# Side-chain swaps in an antibody against a phosphopantetheinyl transferase domain

Target, a 4'-phosphopantetheinyl transferase domain-containing protein from a hydrothermal vent metagenome: MIQGLGIAVVDLPRFREVMDRRGERFLGRIFTKGEIEYCLTQRRPADHFGARYCAKLSYMKARGVFVPFKKIEVVRDAVGRPALKVLGYDETEVSVTMSHDGDIALAETLIITE

Starting antibody Fv: VH: EVKLLESGPGLVQPSQTLSLTCTVSGFSLTESRLSWVRQPPGKGLEWIAAIYTDGSTKYNSALKSRLSINRDTSKSQVFLKMNSLQTEDTAIYFCTRYDSSTGRIYWGPGTMVTVSS VL: DIQMTQSPPSLSASLGDKVTITCQASQDVWLLLAWYQQKPGKAPRQLIRYAKILELGTPSRFSGSGSGRDFSFSISNVASEDIASYYCLQRDSGWTFGAGTKLEIK

The site was largely helical, with a charged stretch (Arg16, Asp20, Arg21, Glu24, Arg25) and a greasier patch (Leu27, Ile36, Leu40). Initially, the heavy chain met Asp20, Arg21, Glu24 and Ala46, while the light chain engaged Glu24, Arg25 and the patch.

Antibody residues are labelled heavy or light and numbered sequentially along each chain; other residues are the target's. All structures and outcomes here are computed predictions, unverified by measurement.

## Heavy Ser101Asp; light Asp28Glu, Arg49His and Asp92Asn

Consider these four swaps, which were predicted to worsen binding greatly. No reliable pose emerged. Light Asp28 and Asp92 had both formed salt bridges with Arg25, so lengthening one and neutralizing the other may have hurt, though no swap was isolated.

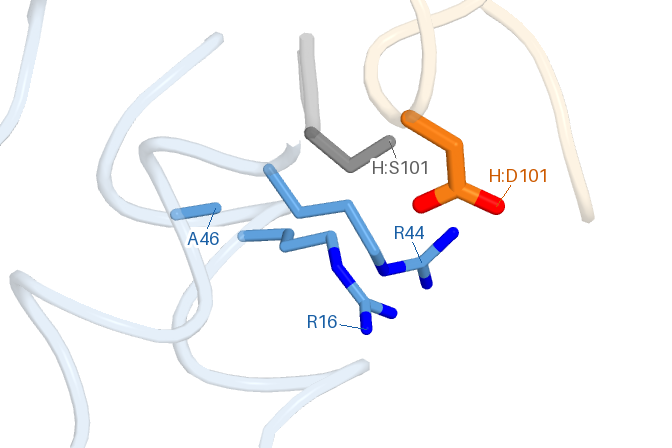
Heavy Ser101Asp near Arg16, Arg44 and Ala46, with the old side chain gray, the new orange and target residues blue. Here and below, any dashes link polar atoms that lie close in one sampled model; the text goes by what most predictions agree on, which may be fewer bonds.

## Heavy Arg33His; light Asp28Leu, Val29Trp and Ile53Tyr

With these swaps in place, the modelled binder fell far below the running best, still the starting design. Its placement was uncertain. Heavy Arg33 had paired with Asp20 and light Asp28 with Arg25, and neither replacement offered a dependable charge.

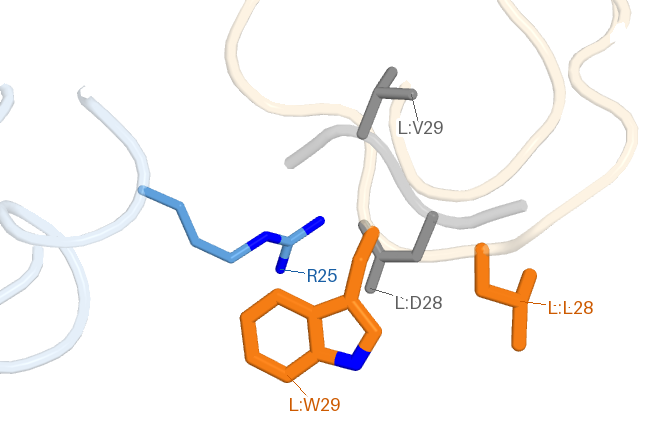
Light Val29Trp and Asp28Leu near Arg25, with the mutant laid onto the earlier pose.

## Heavy Ser101Ala

Following this swap in CDR-H3, the binder was predicted to bind more tightly, and it became the running best. Alanine kept serine's backbone hydrogen bond with Ala46 and added packing against Arg16, suggesting that a methyl suited this spot better than a hydroxyl. Heavy Tyr52 also settled against Asp20 and Arg21, while heavy Thr53 lost its hydrogen bonds to Asp20.

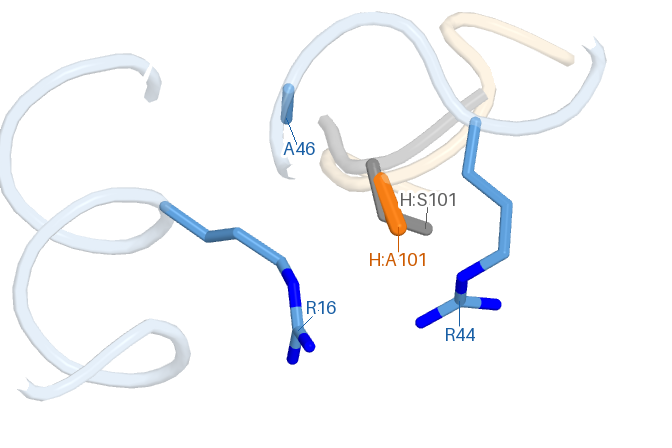
Heavy Ser101Ala beside Arg16, Arg44 and Ala46.

## Heavy Thr53Leu and Tyr98Arg; light Arg49Pro and Tyr50Gln

This mutant's predicted binding was greatly diminished. Heavy Leu53 packed against Glu17 and Asp20, and heavy Arg98 formed a salt bridge with Asp20. However, both departing tyrosines had hydrogen-bonded to Glu24, and light Gln50 retained only the Leu40 contact. Losses around Glu24 may have outweighed the gains.

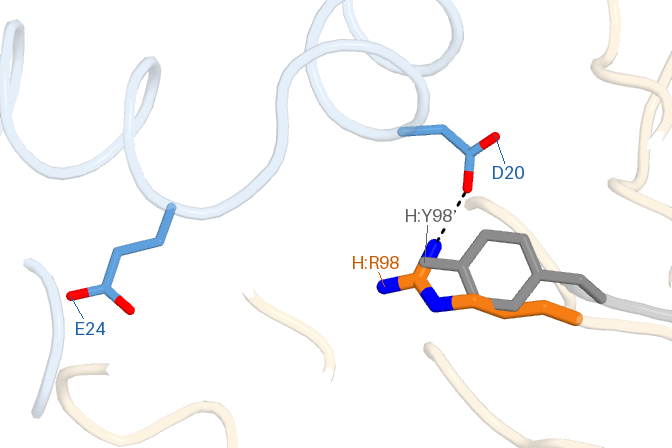
Heavy Tyr98Arg beside Asp20 and Glu24.

## Light Asp28Ser

Engineered into the running best, this CDR-L1 swap loosened predicted binding. The backbone hydrogen bond to Arg25 survived, so direct contacts did not explain the drop. Losing a negative charge near that arginine was a plausible cause.

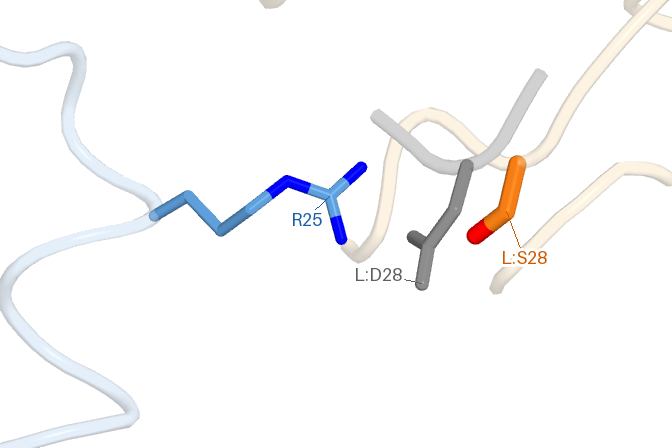
Light Asp28Ser beside Arg25.

## Heavy Arg33Gly; light Asp28Val

This pair was expected to lower affinity sharply, and no trustworthy pose was found. Glycine removed the side chain that had packed and paired with Asp20, while valine put a hydrocarbon in place of the acid near Arg25. Either could have contributed.

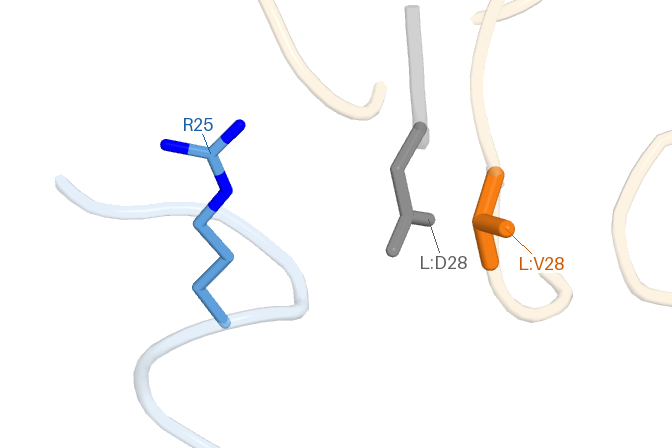
Light Asp28Val near Arg25.

## Heavy Thr53Ser and Ser100Ala; light Leu31Ile and Ile53Tyr

Consider this combination, which improved predicted binding and became the running best. Heavy Ala100 packed on Asp20, which serine had only grazed, and the larger light Tyr53 extended its position's reach from Leu40 to Thr41. The other two positions remained peripheral, and heavy Ala101 lost its Arg16 packing in this model. Closer fit may have helped, but credit belonged to the set.

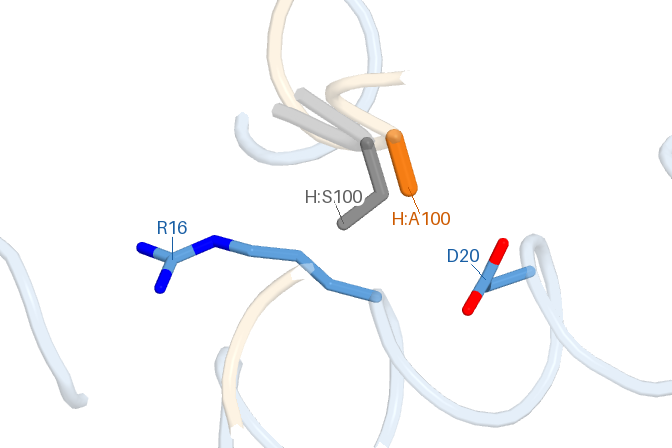
Heavy Ser100Ala beside Arg16 and Asp20.

## Heavy Tyr98Phe and Arg104Tyr

With both CDR-H3 swaps in place, the modelled binder appeared to outbind the running best, and replaced it. Heavy Phe98 gave up the hydrogen bond to Glu24, and neither residue at heavy 104 touched the target consistently. The gain may have been indirect: light Arg49, in the framework, now hydrogen-bonded to the Gln42 backbone and packed on Pro45.

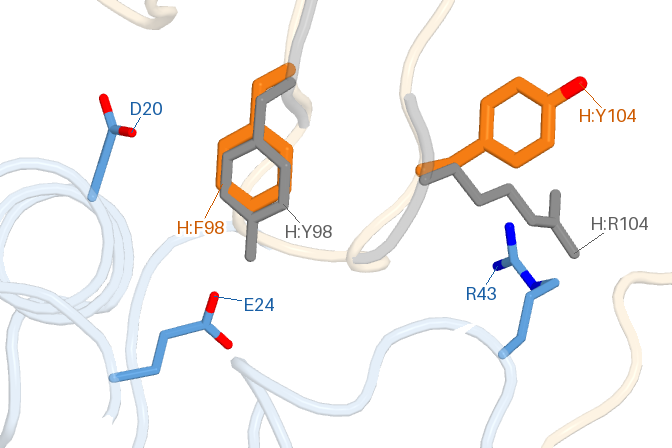
Heavy Tyr98Phe and Arg104Tyr with Asp20, Glu24 and Arg43.

## Heavy Ser32Thr and Ser56Gly; light Tyr53Leu and Arg91Gly

Following these swaps, the binder was predicted to bind far less tightly. Both heavy positions had been marginal. Light Gly91 lost the salt bridge to Glu24, light Leu53 missed Thr41, and light Arg49 released Gln42 and Pro45. Removing a countercharge from Glu24 was one likely cost.

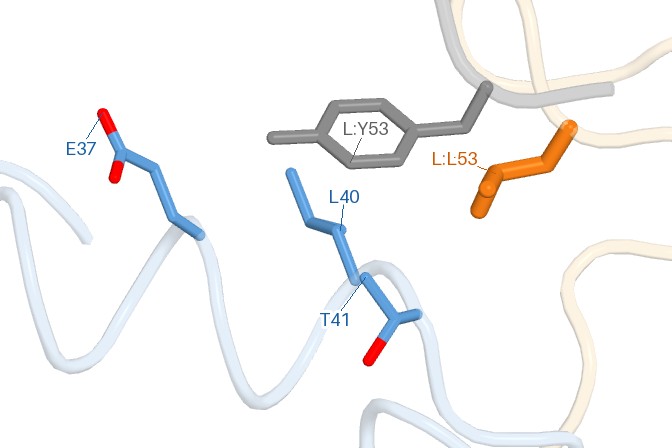
Light Tyr53Leu beside Glu37, Leu40 and Thr41.

## Heavy Ala101Pro; light Arg91Gly

This mutant's computed binding was diminished. Proline packed against Phe15, Arg16, Met19 and Phe49, but the backbone bond with Ala46 vanished, consistent with proline's lack of an amide hydrogen. The pose shifted: heavy Arg33 paired with Glu24 in place of light Arg91, and heavy Asp54 lost Arg21. The extra packing apparently did not compensate.

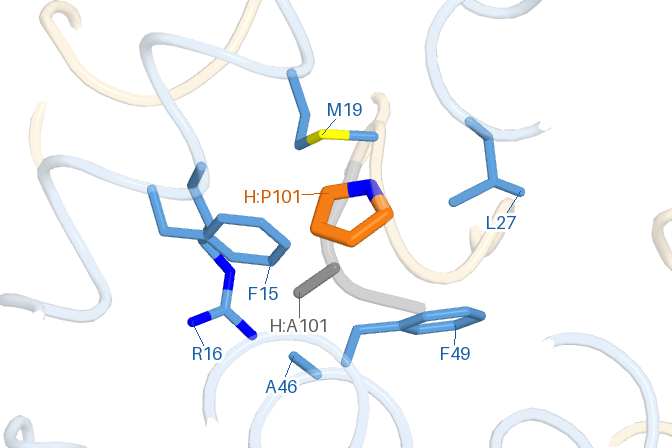
Heavy Ala101Pro among Phe15, Arg16, Met19, Ala46 and Phe49, with the old binder laid onto the new pose.

## Heavy Ser32Gly

Engineered into the running best, this CDR-H1 swap preserved predicted binding and was not carried forward. Both residues only brushed Asp20. Neighboring heavy Arg33 gained hydrogen bonds to Asp20, without evident benefit.

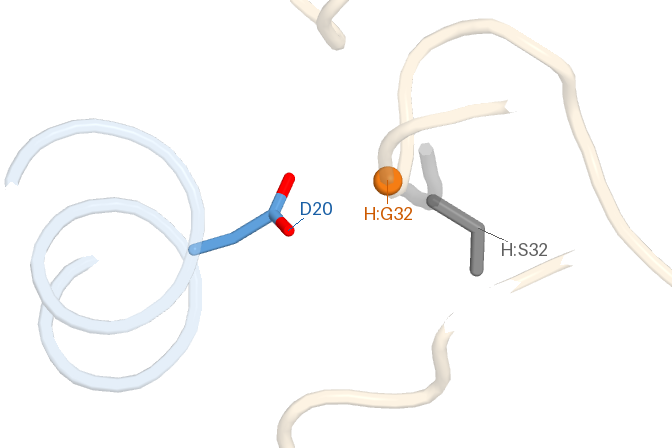
Heavy Ser32Gly beside Asp20.

## Heavy Tyr52His and Ser53Arg; light Ile31Lys and Tyr50Ile

These swaps were expected to lower affinity greatly, and the model could not settle on a pose. Heavy Tyr52 had packed on Arg21, while light Tyr50 had hydrogen-bonded to Glu24 and covered Leu40. Replacing those rings, or adding lysine near nonpolar Ile36 and Leu40, could have been responsible.

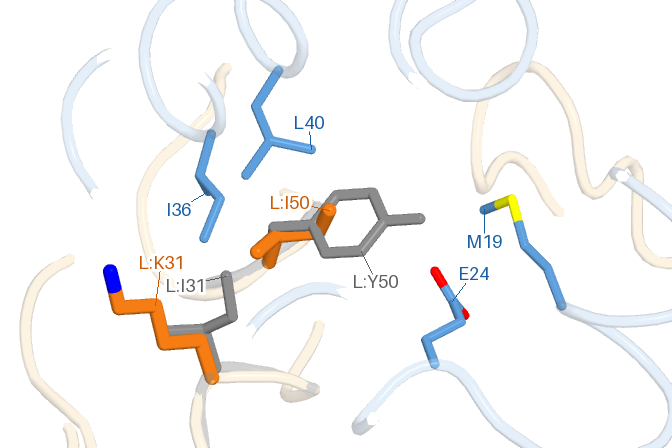
Light Tyr50Ile and Ile31Lys near Met19, Glu24, Ile36 and Leu40, with the mutant laid onto the earlier pose.

## Light Tyr53His

Consider this CDR-L2 swap, which left predicted binding about level and the running best unchanged. The smaller ring still packed on Leu40 but no longer on Thr41, suggesting that the Thr41 contact was dispensable.

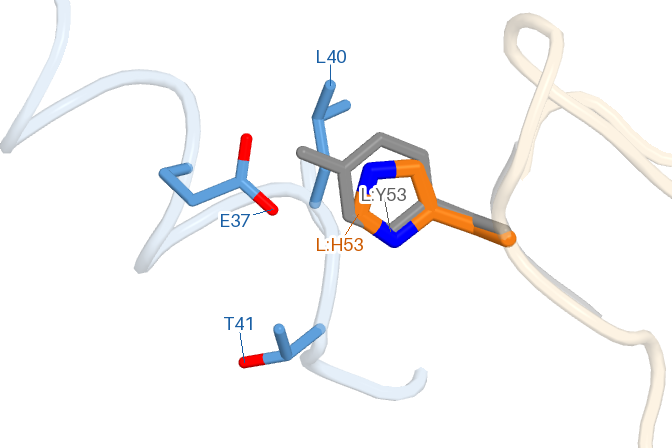
Light Tyr53His beside Glu37, Leu40 and Thr41.

## Heavy Tyr52Trp; light Asp28Asn, Arg91Trp and Asp92Asn

With these swaps in place, the modelled binder appeared to underperform the running best. Heavy Trp52 kept Arg21, reached Glu17 and hydrogen-bonded to Asp20. However, the light swaps erased the salt bridges to Glu24 and Arg25, and heavy Glu31 approached the like-charged Asp103. Poorer charge pairing probably outweighed the additions.

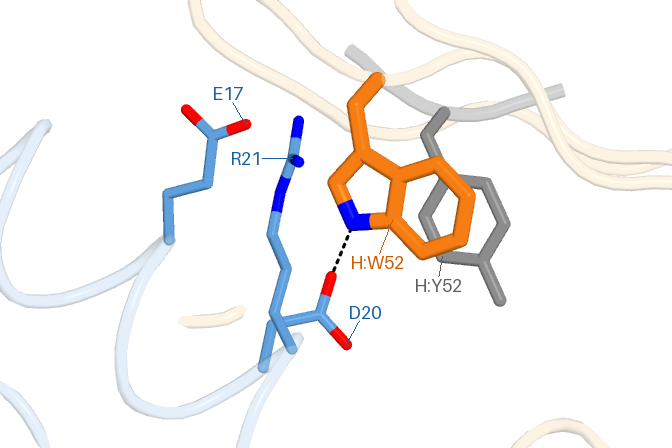
Heavy Tyr52Trp beside Glu17, Asp20 and Arg21.

## Heavy Ala101Ser; light Tyr53Ile

Following these two reversions, the binder was predicted to bind less tightly. Serine kept the Ala46 backbone bond but traded Arg16 packing for a hydrogen bond to Arg44. Isoleucine held only Leu40, and light Arg49 again released Gln42 and Pro45. The result agreed with the earlier preference for heavy Ala101, though both swaps could have mattered.

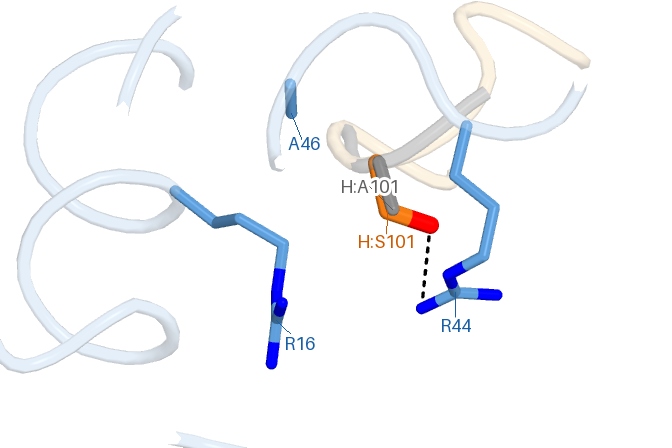
Heavy Ala101Ser beside Arg16, Arg44 and Ala46.

## Heavy Phe98Lys; light Trp30His

This mutant's predicted binding was greatly diminished, although lysine formed salt bridges with Asp20 and Glu24 where phenylalanine had made glancing contact. Light Trp30 had spanned Arg25, Leu27, Gly28 and Ile36, whereas histidine only skimmed Arg25, and light Asp28 lost its hold there. Losing the broad indole surface was a plausible cause, though lysine could have shared the blame.

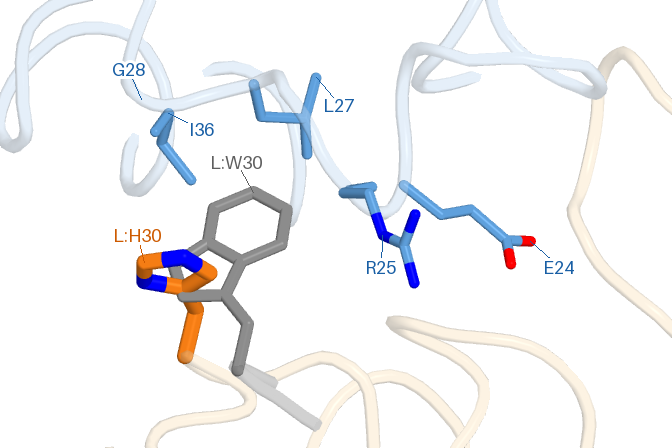
Light Trp30His beside Glu24, Arg25, Leu27, Gly28 and Ile36.

## What this target wants from a binder

The best design overall: VH: EVKLLESGPGLVQPSQTLSLTCTVSGFSLTESRLSWVRQPPGKGLEWIAAIYSDGSTKYNSALKSRLSINRDTSKSQVFLKMNSLQTEDTAIYFCTRFDAATGYIYWGPGTMVTVSS VL: DIQMTQSPPSLSASLGDKVTITCQASQDVWILLAWYQQKPGKAPRQLIRYAKYLELGTPSRFSGSGSGRDFSFSISNVASEDIASYYCLQRDSGWTFGAGTKLEIK

It carried heavy Thr53Ser, Tyr98Phe, Ser100Ala, Ser101Ala and Arg104Tyr, with light Leu31Ile and Ile53Tyr. It was predicted to bind far better than the start, with a confidently modelled interface.

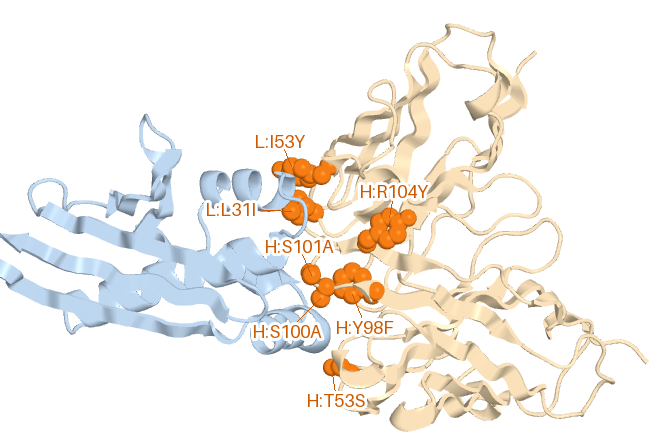
The final complex, with the target pale blue, the binder pale orange and side chains that differ from the start as orange spheres.

The predictions favored complementary charges: heavy Arg33 for Asp20, heavy Asp54 for Arg21, light Arg91 for Glu24, and light Asp28 and Asp92 for Arg25. They favored aromatic surfaces at light Trp30 over Leu27 and Ile36, light Tyr50 across Glu24 and Leu40, and heavy Tyr52 against Arg21. Tyrosine or histidine served at light 53, while light Arg49 reached the loop backbone at Gln42. In CDR-H3, small nonpolar heavy Ala100 and Ala101 fitted against Arg16, with the latter's backbone bonded to Ala46.

The predictions disfavored mutants that removed those charges, replaced light Trp30 or Tyr50, or placed proline at heavy 101 or a positive charge at heavy 98. Most of that evidence came from combined swaps, so the individual costs remained uncertain.